Student: The site offers strands where greasy isoleucine and valine side chains lie among charged glutamates and lysines. How can a nanobody cover the former while accommodating the latter?

The target is a DUF6898 domain-containing protein from a Rhodospirillaceae bacterium: MAKKESHGAIIEMITIGRYVKVTAVDTRTGIEASIVGDPRRGDRALREAGLLKLKYVMKKKAEDGRC

The starting nanobody is: QVQLVESGGGLVQAGGSLRLSCAASGSTSGINYTGWYRQAPGKQRELVAVIFSSGQTWYADSVEGRSTISSDNAKNTVYLQLSSLKPEDTAVYYCNAVSNSLRNLDNYYRYWGQGTQVTVSS

The two are predicted to dock like this:
């Protein structure tokens, strides 16, 4: 199940072979980001990495949109 | 390439129900999630519901408890069931699919349908 995070993002985690694909979607804008990570890091660390990637992508899009 | 076609919109009285369909064709195996958005005149487009390829779902507060998103993988179709409709639900509803691949997670492809009008009269 996708979980609602306190930062207004949806997180999905899927195990694919030896790694986990983490997808984060910002609920206000629909902007998405994905990473792959080592399942041995644990769910919390993987979730945080996905959110960090989403913040980066959103910052990048905001900068490009102002240009 | 993925093509999306929405259907199921129309005019309905308040309190009524509609089921919107989003039929996908083409290279659909790479779709990560499908979402429904809506845009009322003079307002910004808003995300209404999401279903991931894993089966996980999410709903905006404005429609939670009054909507259900689901998929029929055999038909490559995602449905949004709307019930207890209100005049505030009047909008053009768009489905959107997003894909990427493990080879390059930064390569996102977004596909949009042309939209289906939902009009709720009081």
């Amino acid at each position: 199940m996708a979980k609602k995070e306190s930062h207004g993002a949806i997180i999905e985690m899927i195990t694919i072979g030896r790694y986990v694909k983490v997808t984060a979607v910002d609920t206000r804008t629909g902007i998405e980001a994905s990473i792959v990570g080592d399942p041995r890091r644990g769910d919390r660390a993987l979730r945080e990495a996905g959110l960090l990637k989403l913040k980066y992508v959103m910052k990048k899009k905001a900068e490009d949109g102002r240009c | 390439q993925v093509q999306l076609v929405e259907s199921g919109g129309g005019l309905v009285q308040a309190g009524g129900s509609l089921r919107l369909s989003c039929a996908a064709s083409g290279s659909t195996s790479g779709i990560n999630y499908t979402g429904w958005y809506r845009q009322a005149p003079g307002k910004q487009r808003e995300l209404v519901a999401v279903i991931f390829s894993s089966g996980q779902t999410w709903y905006a507060d404005s429609v939670e408890g009054r909507s259900t998103i689901s998929s029929d993988n055999a038909k490559n179709t995602v449905y949004l069931q709307l019930s207890s409709l209100k005049p505030e639900d009047t909008a053009v509803y768009y489905c959107n699919a997003v894909s990427n691949s493990l080879r390059n997670l930064d390569n996102y492809y977004r596909y949009w349908g042309q939209g289906t009008q939902v009009t709720v009269s009081s």

Tutor: Its CDR2 covers target Ile10 and Glu12, while CDR3 lies along target Glu32 to Val36. Numbering is sequential along each chain, not an antibody scheme. Structures and outcomes here are all computed rather than measured, with each effect based on a prediction of the interface.

Student: What does Gln56Leu in CDR2 do?

Tutor: The predicted effect is positive, and this variant becomes the working design. Glutamine packs against target Met1 and Ala2 and hydrogen-bonds to their backbone. Leucine gives up those bonds but keeps the packing and reaches target Glu12, so nonpolar cover may be worth more here.

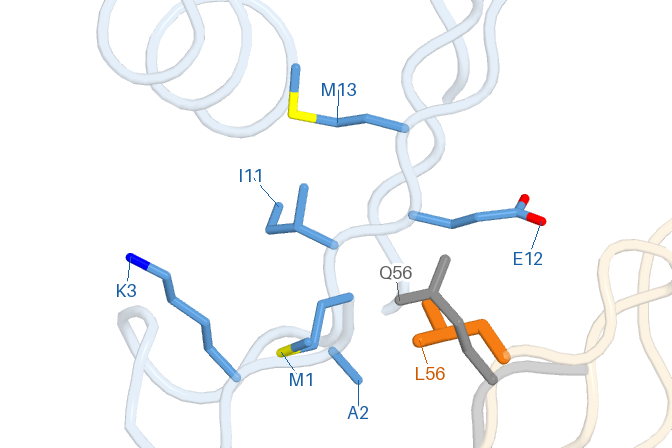
Gln56Leu near target Met1, Ala2 and Glu12, with the old side chain gray, the new one orange and target residues blue. Throughout, dashed lines are the polar contacts of just the one model drawn; the text goes by what most predictions agree on, which may be fewer bonds.

Student: And Asn100Trp, in CDR3?

Tutor: It has a negative predicted effect. Asparagine hydrogen-bonds to target Lys21 and Ser34, whereas tryptophan only rests against target Thr23, Glu32 and Ser34. Binder Tyr108 also loses contact with target Ala33. Bulk seems a poor substitute for pairing with these polar groups.

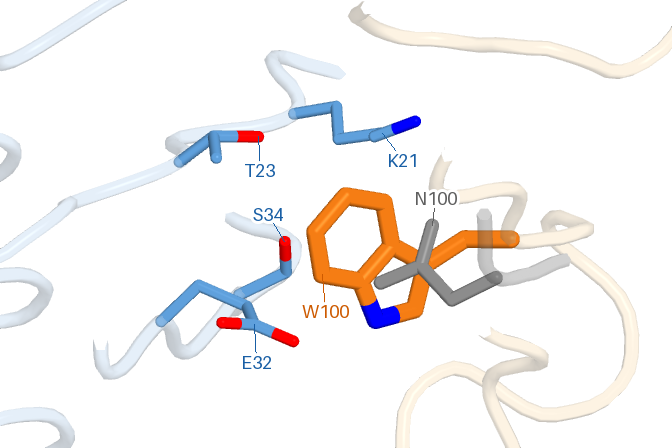
Asn100Trp with target Lys21, Thr23, Glu32 and Ser34.

Student: How does Phe52Leu fare in CDR2?

Tutor: The prediction is negative. The ring spans target Ile10, Glu12, Thr23 and Val25, but leucine reaches only Glu12. New hydrogen bonds form elsewhere, yet apparently cannot make up for uncovering this largely nonpolar patch.

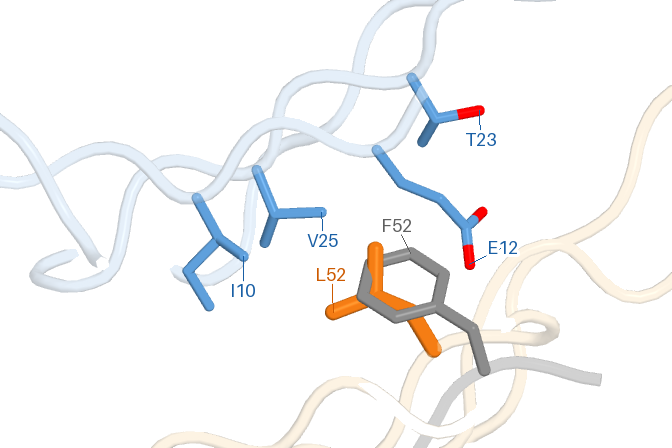
Phe52Leu with target Ile10, Glu12, Thr23 and Val25.

Student: What about Ser54Asp, in the same loop?

Tutor: The predicted effect is strongly negative. Serine hydrogen-bonds to target Glu12, while the aspartate variant has no reliable modelled placement. Repulsion between two neighboring carboxylates is a plausible cause.

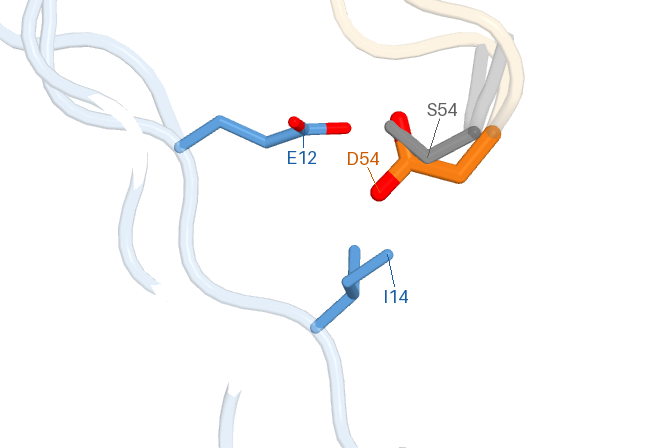
Ser54Asp, laid onto the earlier design's pose, with target Glu12 and Ile14.

Student: What happens with Tyr33Val in CDR1?

Tutor: That comes out negative in the prediction. Tyrosine packs against target Val25 and Glu32 and hydrogen-bonds to the latter. Valine keeps only Val25, and binder Arg110 loses its salt bridge to Glu32. Although neighbors gain hydrogen bonds, a long ring with a polar tip seems better suited to this mixed surface.

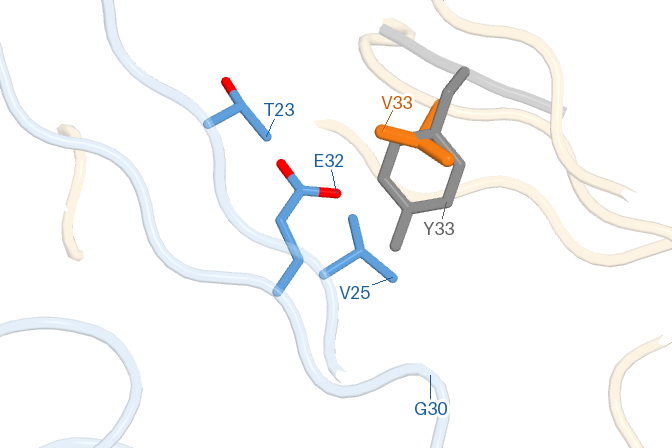
Tyr33Val with target Thr23, Val25, Gly30 and Glu32.

Student: And Trp58Tyr, in CDR2?

Tutor: A large negative effect is predicted. Tryptophan lies against target Ile10 and Thr27, and with tyrosine the complex cannot be modelled confidently. The broader double ring may provide coverage that a single ring cannot.

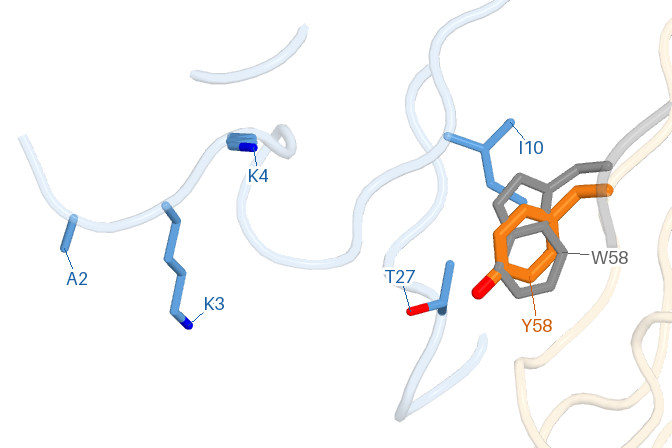
Trp58Tyr with target Lys4, Ile10 and Thr27.

Student: What does Arg110Tyr do in CDR3?

Tutor: Its predicted effect is negative. Arginine hydrogen-bonds to the backbone of target Gly30 and forms a salt bridge with target Glu32. Tyrosine instead touches target Ile31 and bonds to the Glu32 backbone. Nearby hydrogen bonds rearrange, with binder Tyr33 losing its bond to Glu32, so the cost may lie in disturbing the neighbors.

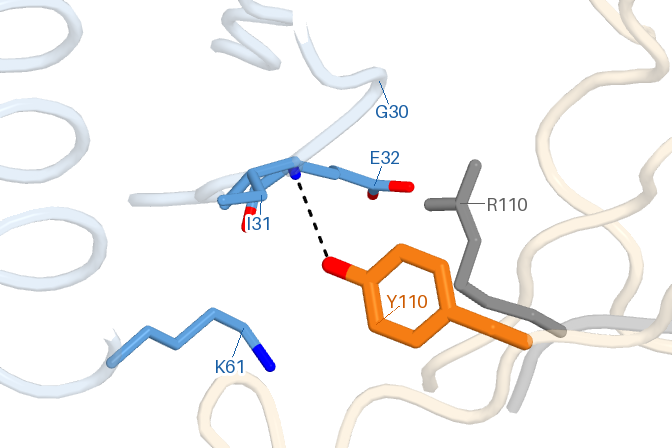
Arg110Tyr with target Gly30, Ile31 and Glu32.

Student: And Arg110Asn?

Tutor: Here the predicted effect is sharply negative. No trustworthy arrangement of the complex emerges to compare with arginine's bonds to target Gly30 and Glu32, so contacts cannot explain the size of the drop.

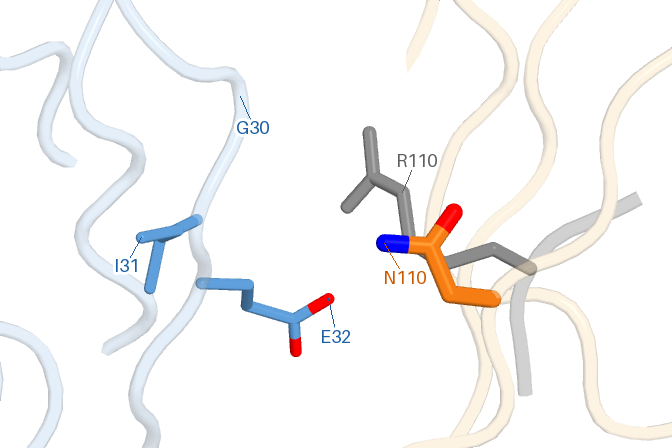
Arg110Asn with target Gly30, Ile31 and Glu32.

Student: How about Asn100Gln?

Tutor: The predicted effect is positive, and the edit joins the working design. Glutamine keeps both hydrogen bonds, to target Lys21 and Ser34, while binder Leu102 and Leu105 lose some packing. The extra methylene may position the amide more comfortably, but the contacts alone do not explain the gain.

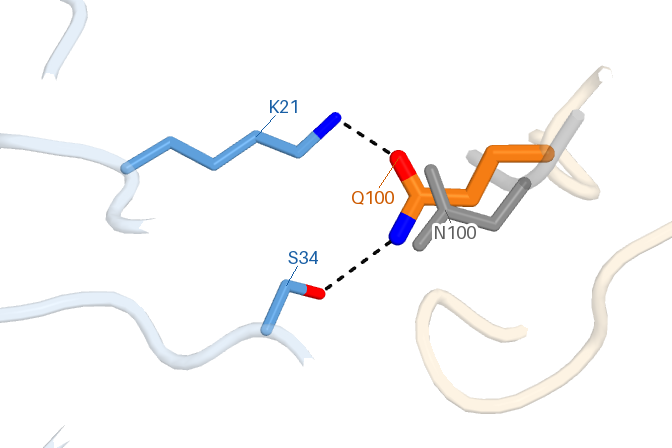
Asn100Gln with target Lys21 and Ser34.

Student: What comes of Tyr108Phe in CDR3?

Tutor: The prediction is positive, so the working design takes on this edit. Both rings pack against target Glu32 and Ala33, but phenylalanine lacks tyrosine's hydrogen bonds to target Ser34. The ring appears to be what matters, and the hydroxyl may not repay the cost of shedding its water.

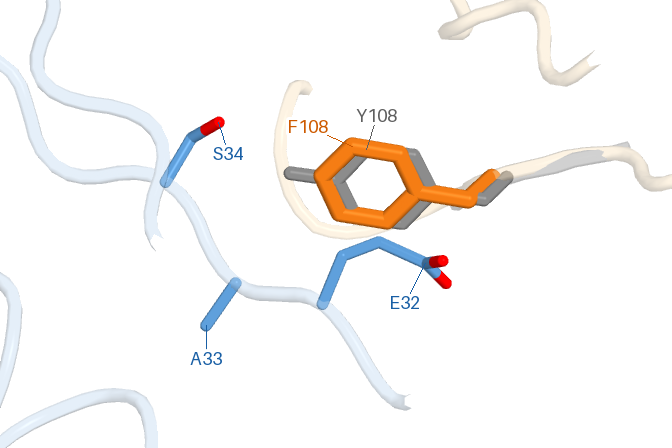
Tyr108Phe with target Glu32, Ala33 and Ser34.

Student: And Thr57Ile, in CDR2?

Tutor: The predicted effect is about neutral, and threonine stays. Neither side chain makes lasting contact with the target, which probably leaves little to gain or lose.

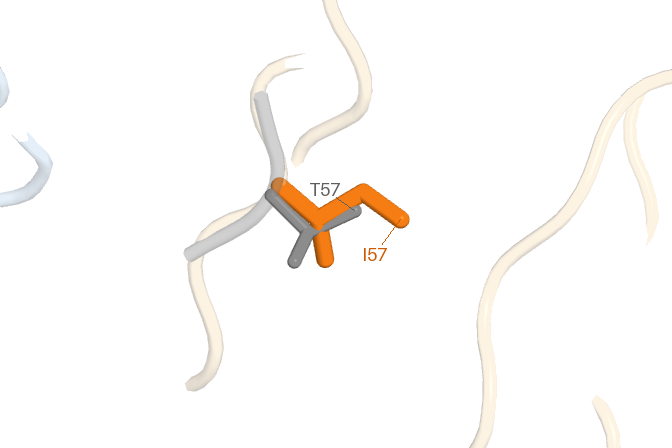
Thr57Ile, with no target residue close enough to be drawn.

Student: What about Val98Asn in CDR3?

Tutor: It is predicted to have a strongly negative effect. Both residues only graze target Glu32, so direct contacts do not account for it. Valine may help support the loop's shape, though that is conjecture.

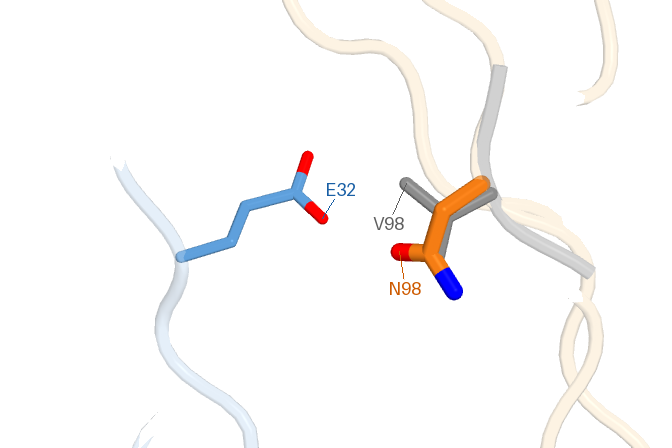
Val98Asn with target Glu32.

Student: How does Arg110Ser compare?

Tutor: The prediction shows essentially no change, and arginine is retained. Serine loses the bonds to target Gly30 and Glu32 and finds no stable partner, while the backbone of binder Leu105 gains a hydrogen bond to target Ser34. The salt bridge thus looks dispensable in this working design, and its loss alone may not explain the tyrosine and asparagine results.

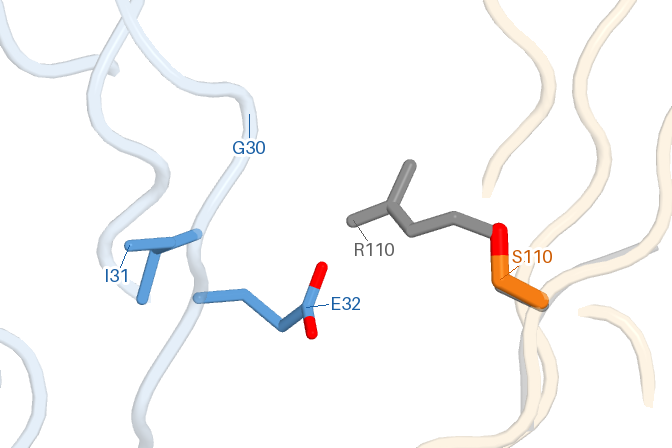
Arg110Ser with target Gly30, Ile31 and Glu32.

Student: What does Trp58Leu do?

Tutor: The predicted effect is heavily negative. Where tryptophan covers target Ile10 and Thr27, the leucine variant yields no dependable binding geometry. Being hydrophobic is apparently not enough without the broad, flat surface.

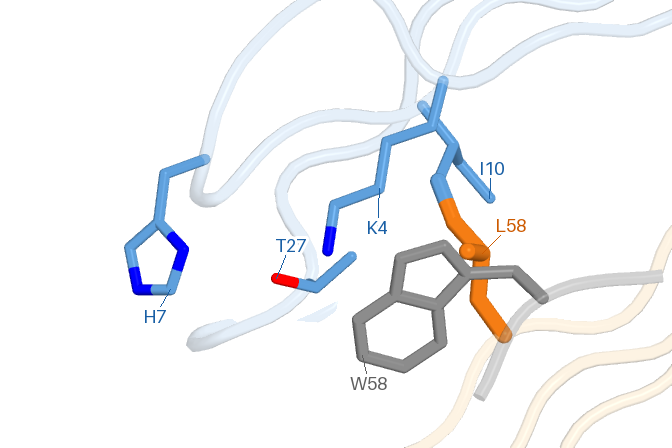
Trp58Leu with target Lys4, His7, Ile10 and Thr27.

Student: And Trp58Tyr, now that the working design has Gln100 and Phe108?

Tutor: Again a large negative effect is predicted. This time tyrosine can be placed, touching target Ile10 and Thr27, as tryptophan does, plus target Lys4. The list of partners does not explain the drop; how fully the ring covers them may matter more.

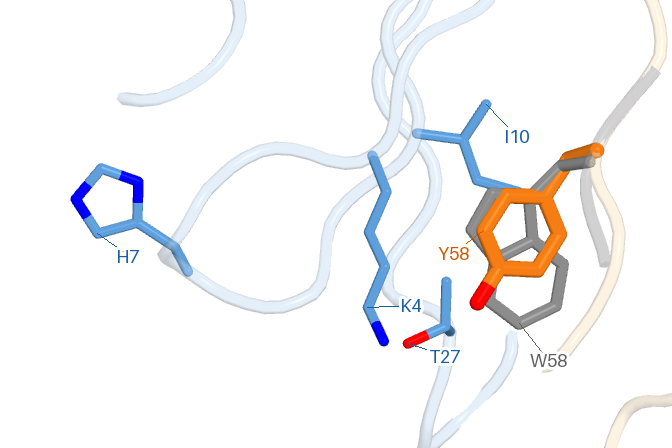
Trp58Tyr with target Lys4, His7, Ile10 and Thr27.

Student: What about Ser54His?

Tutor: Its predicted effect is roughly neutral, so serine remains. Histidine keeps serine's contact with target Ile14 but loses the hydrogen bond to target Glu12. That bond seems optional, which fits the idea that aspartate's problem is its charge.

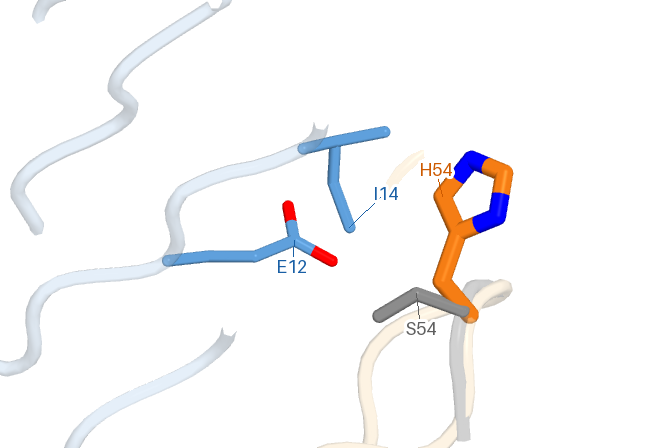
Ser54His with target Glu12 and Ile14.

Student: And Phe108Asn?

Tutor: The effect is negative in the prediction. Asparagine trades the ring's packing on target Glu32 and Ala33 for a hydrogen bond to Glu32. Binder Leu102 and Leu105 regain some packing, but seemingly too little to replace the ring.

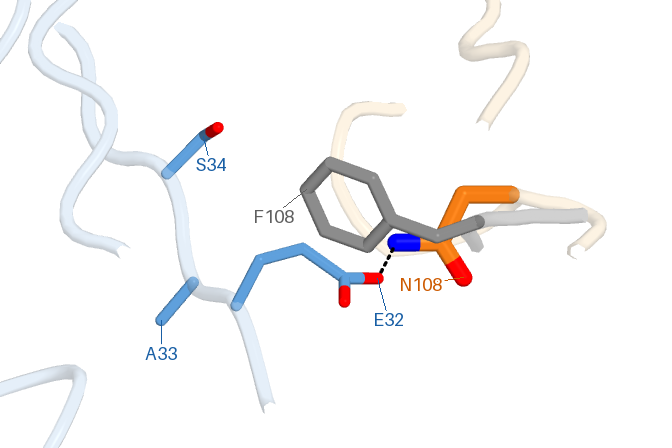
Phe108Asn with target Glu32, Ala33 and Ser34.

Student: Which design comes out best overall?

Tutor: The one combining Gln56Leu, Asn100Gln and Tyr108Phe. It is predicted to be far better than the start, though its modelled interface is only moderately confident.

Its sequence is: QVQLVESGGGLVQAGGSLRLSCAASGSTSGINYTGWYRQAPGKQRELVAVIFSSGLTWYADSVEGRSTISSDNAKNTVYLQLSSLKPEDTAVYYCNAVSQSLRNLDNFYRYWGQGTQVTVSS

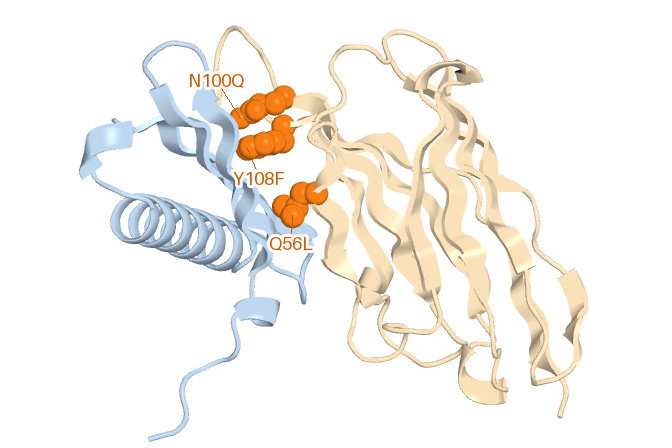
The final complex, with the target pale blue, the binder pale orange and side chains that differ from the start as orange spheres.

Student: So what does this target want from a binder?

Tutor: The predictions favor aromatic cover across its strands: binder Trp58 on target Ile10 and Thr27, Phe52 on target Ile10, Glu12 and Val25, and Phe108 on target Glu32 and Ala33. They favor leucine at binder position 56, Tyr33 bridging target Val25 and Glu32, and the amide of Gln100 pairing with target Lys21 and Ser34. Binder Asp106 keeps a salt bridge with target Lys53, though no edit tests its value.

They disfavor shrinking the rings at binder positions 33, 52, 58 and 108, placing aspartate at 54 beside target Glu12, putting tryptophan at 100, or swapping Val98 for asparagine. Position 110 accepts arginine or serine, while tyrosine and asparagine fare worse. In these models, an added hydrogen bond is generally a poor trade for a well-placed ring.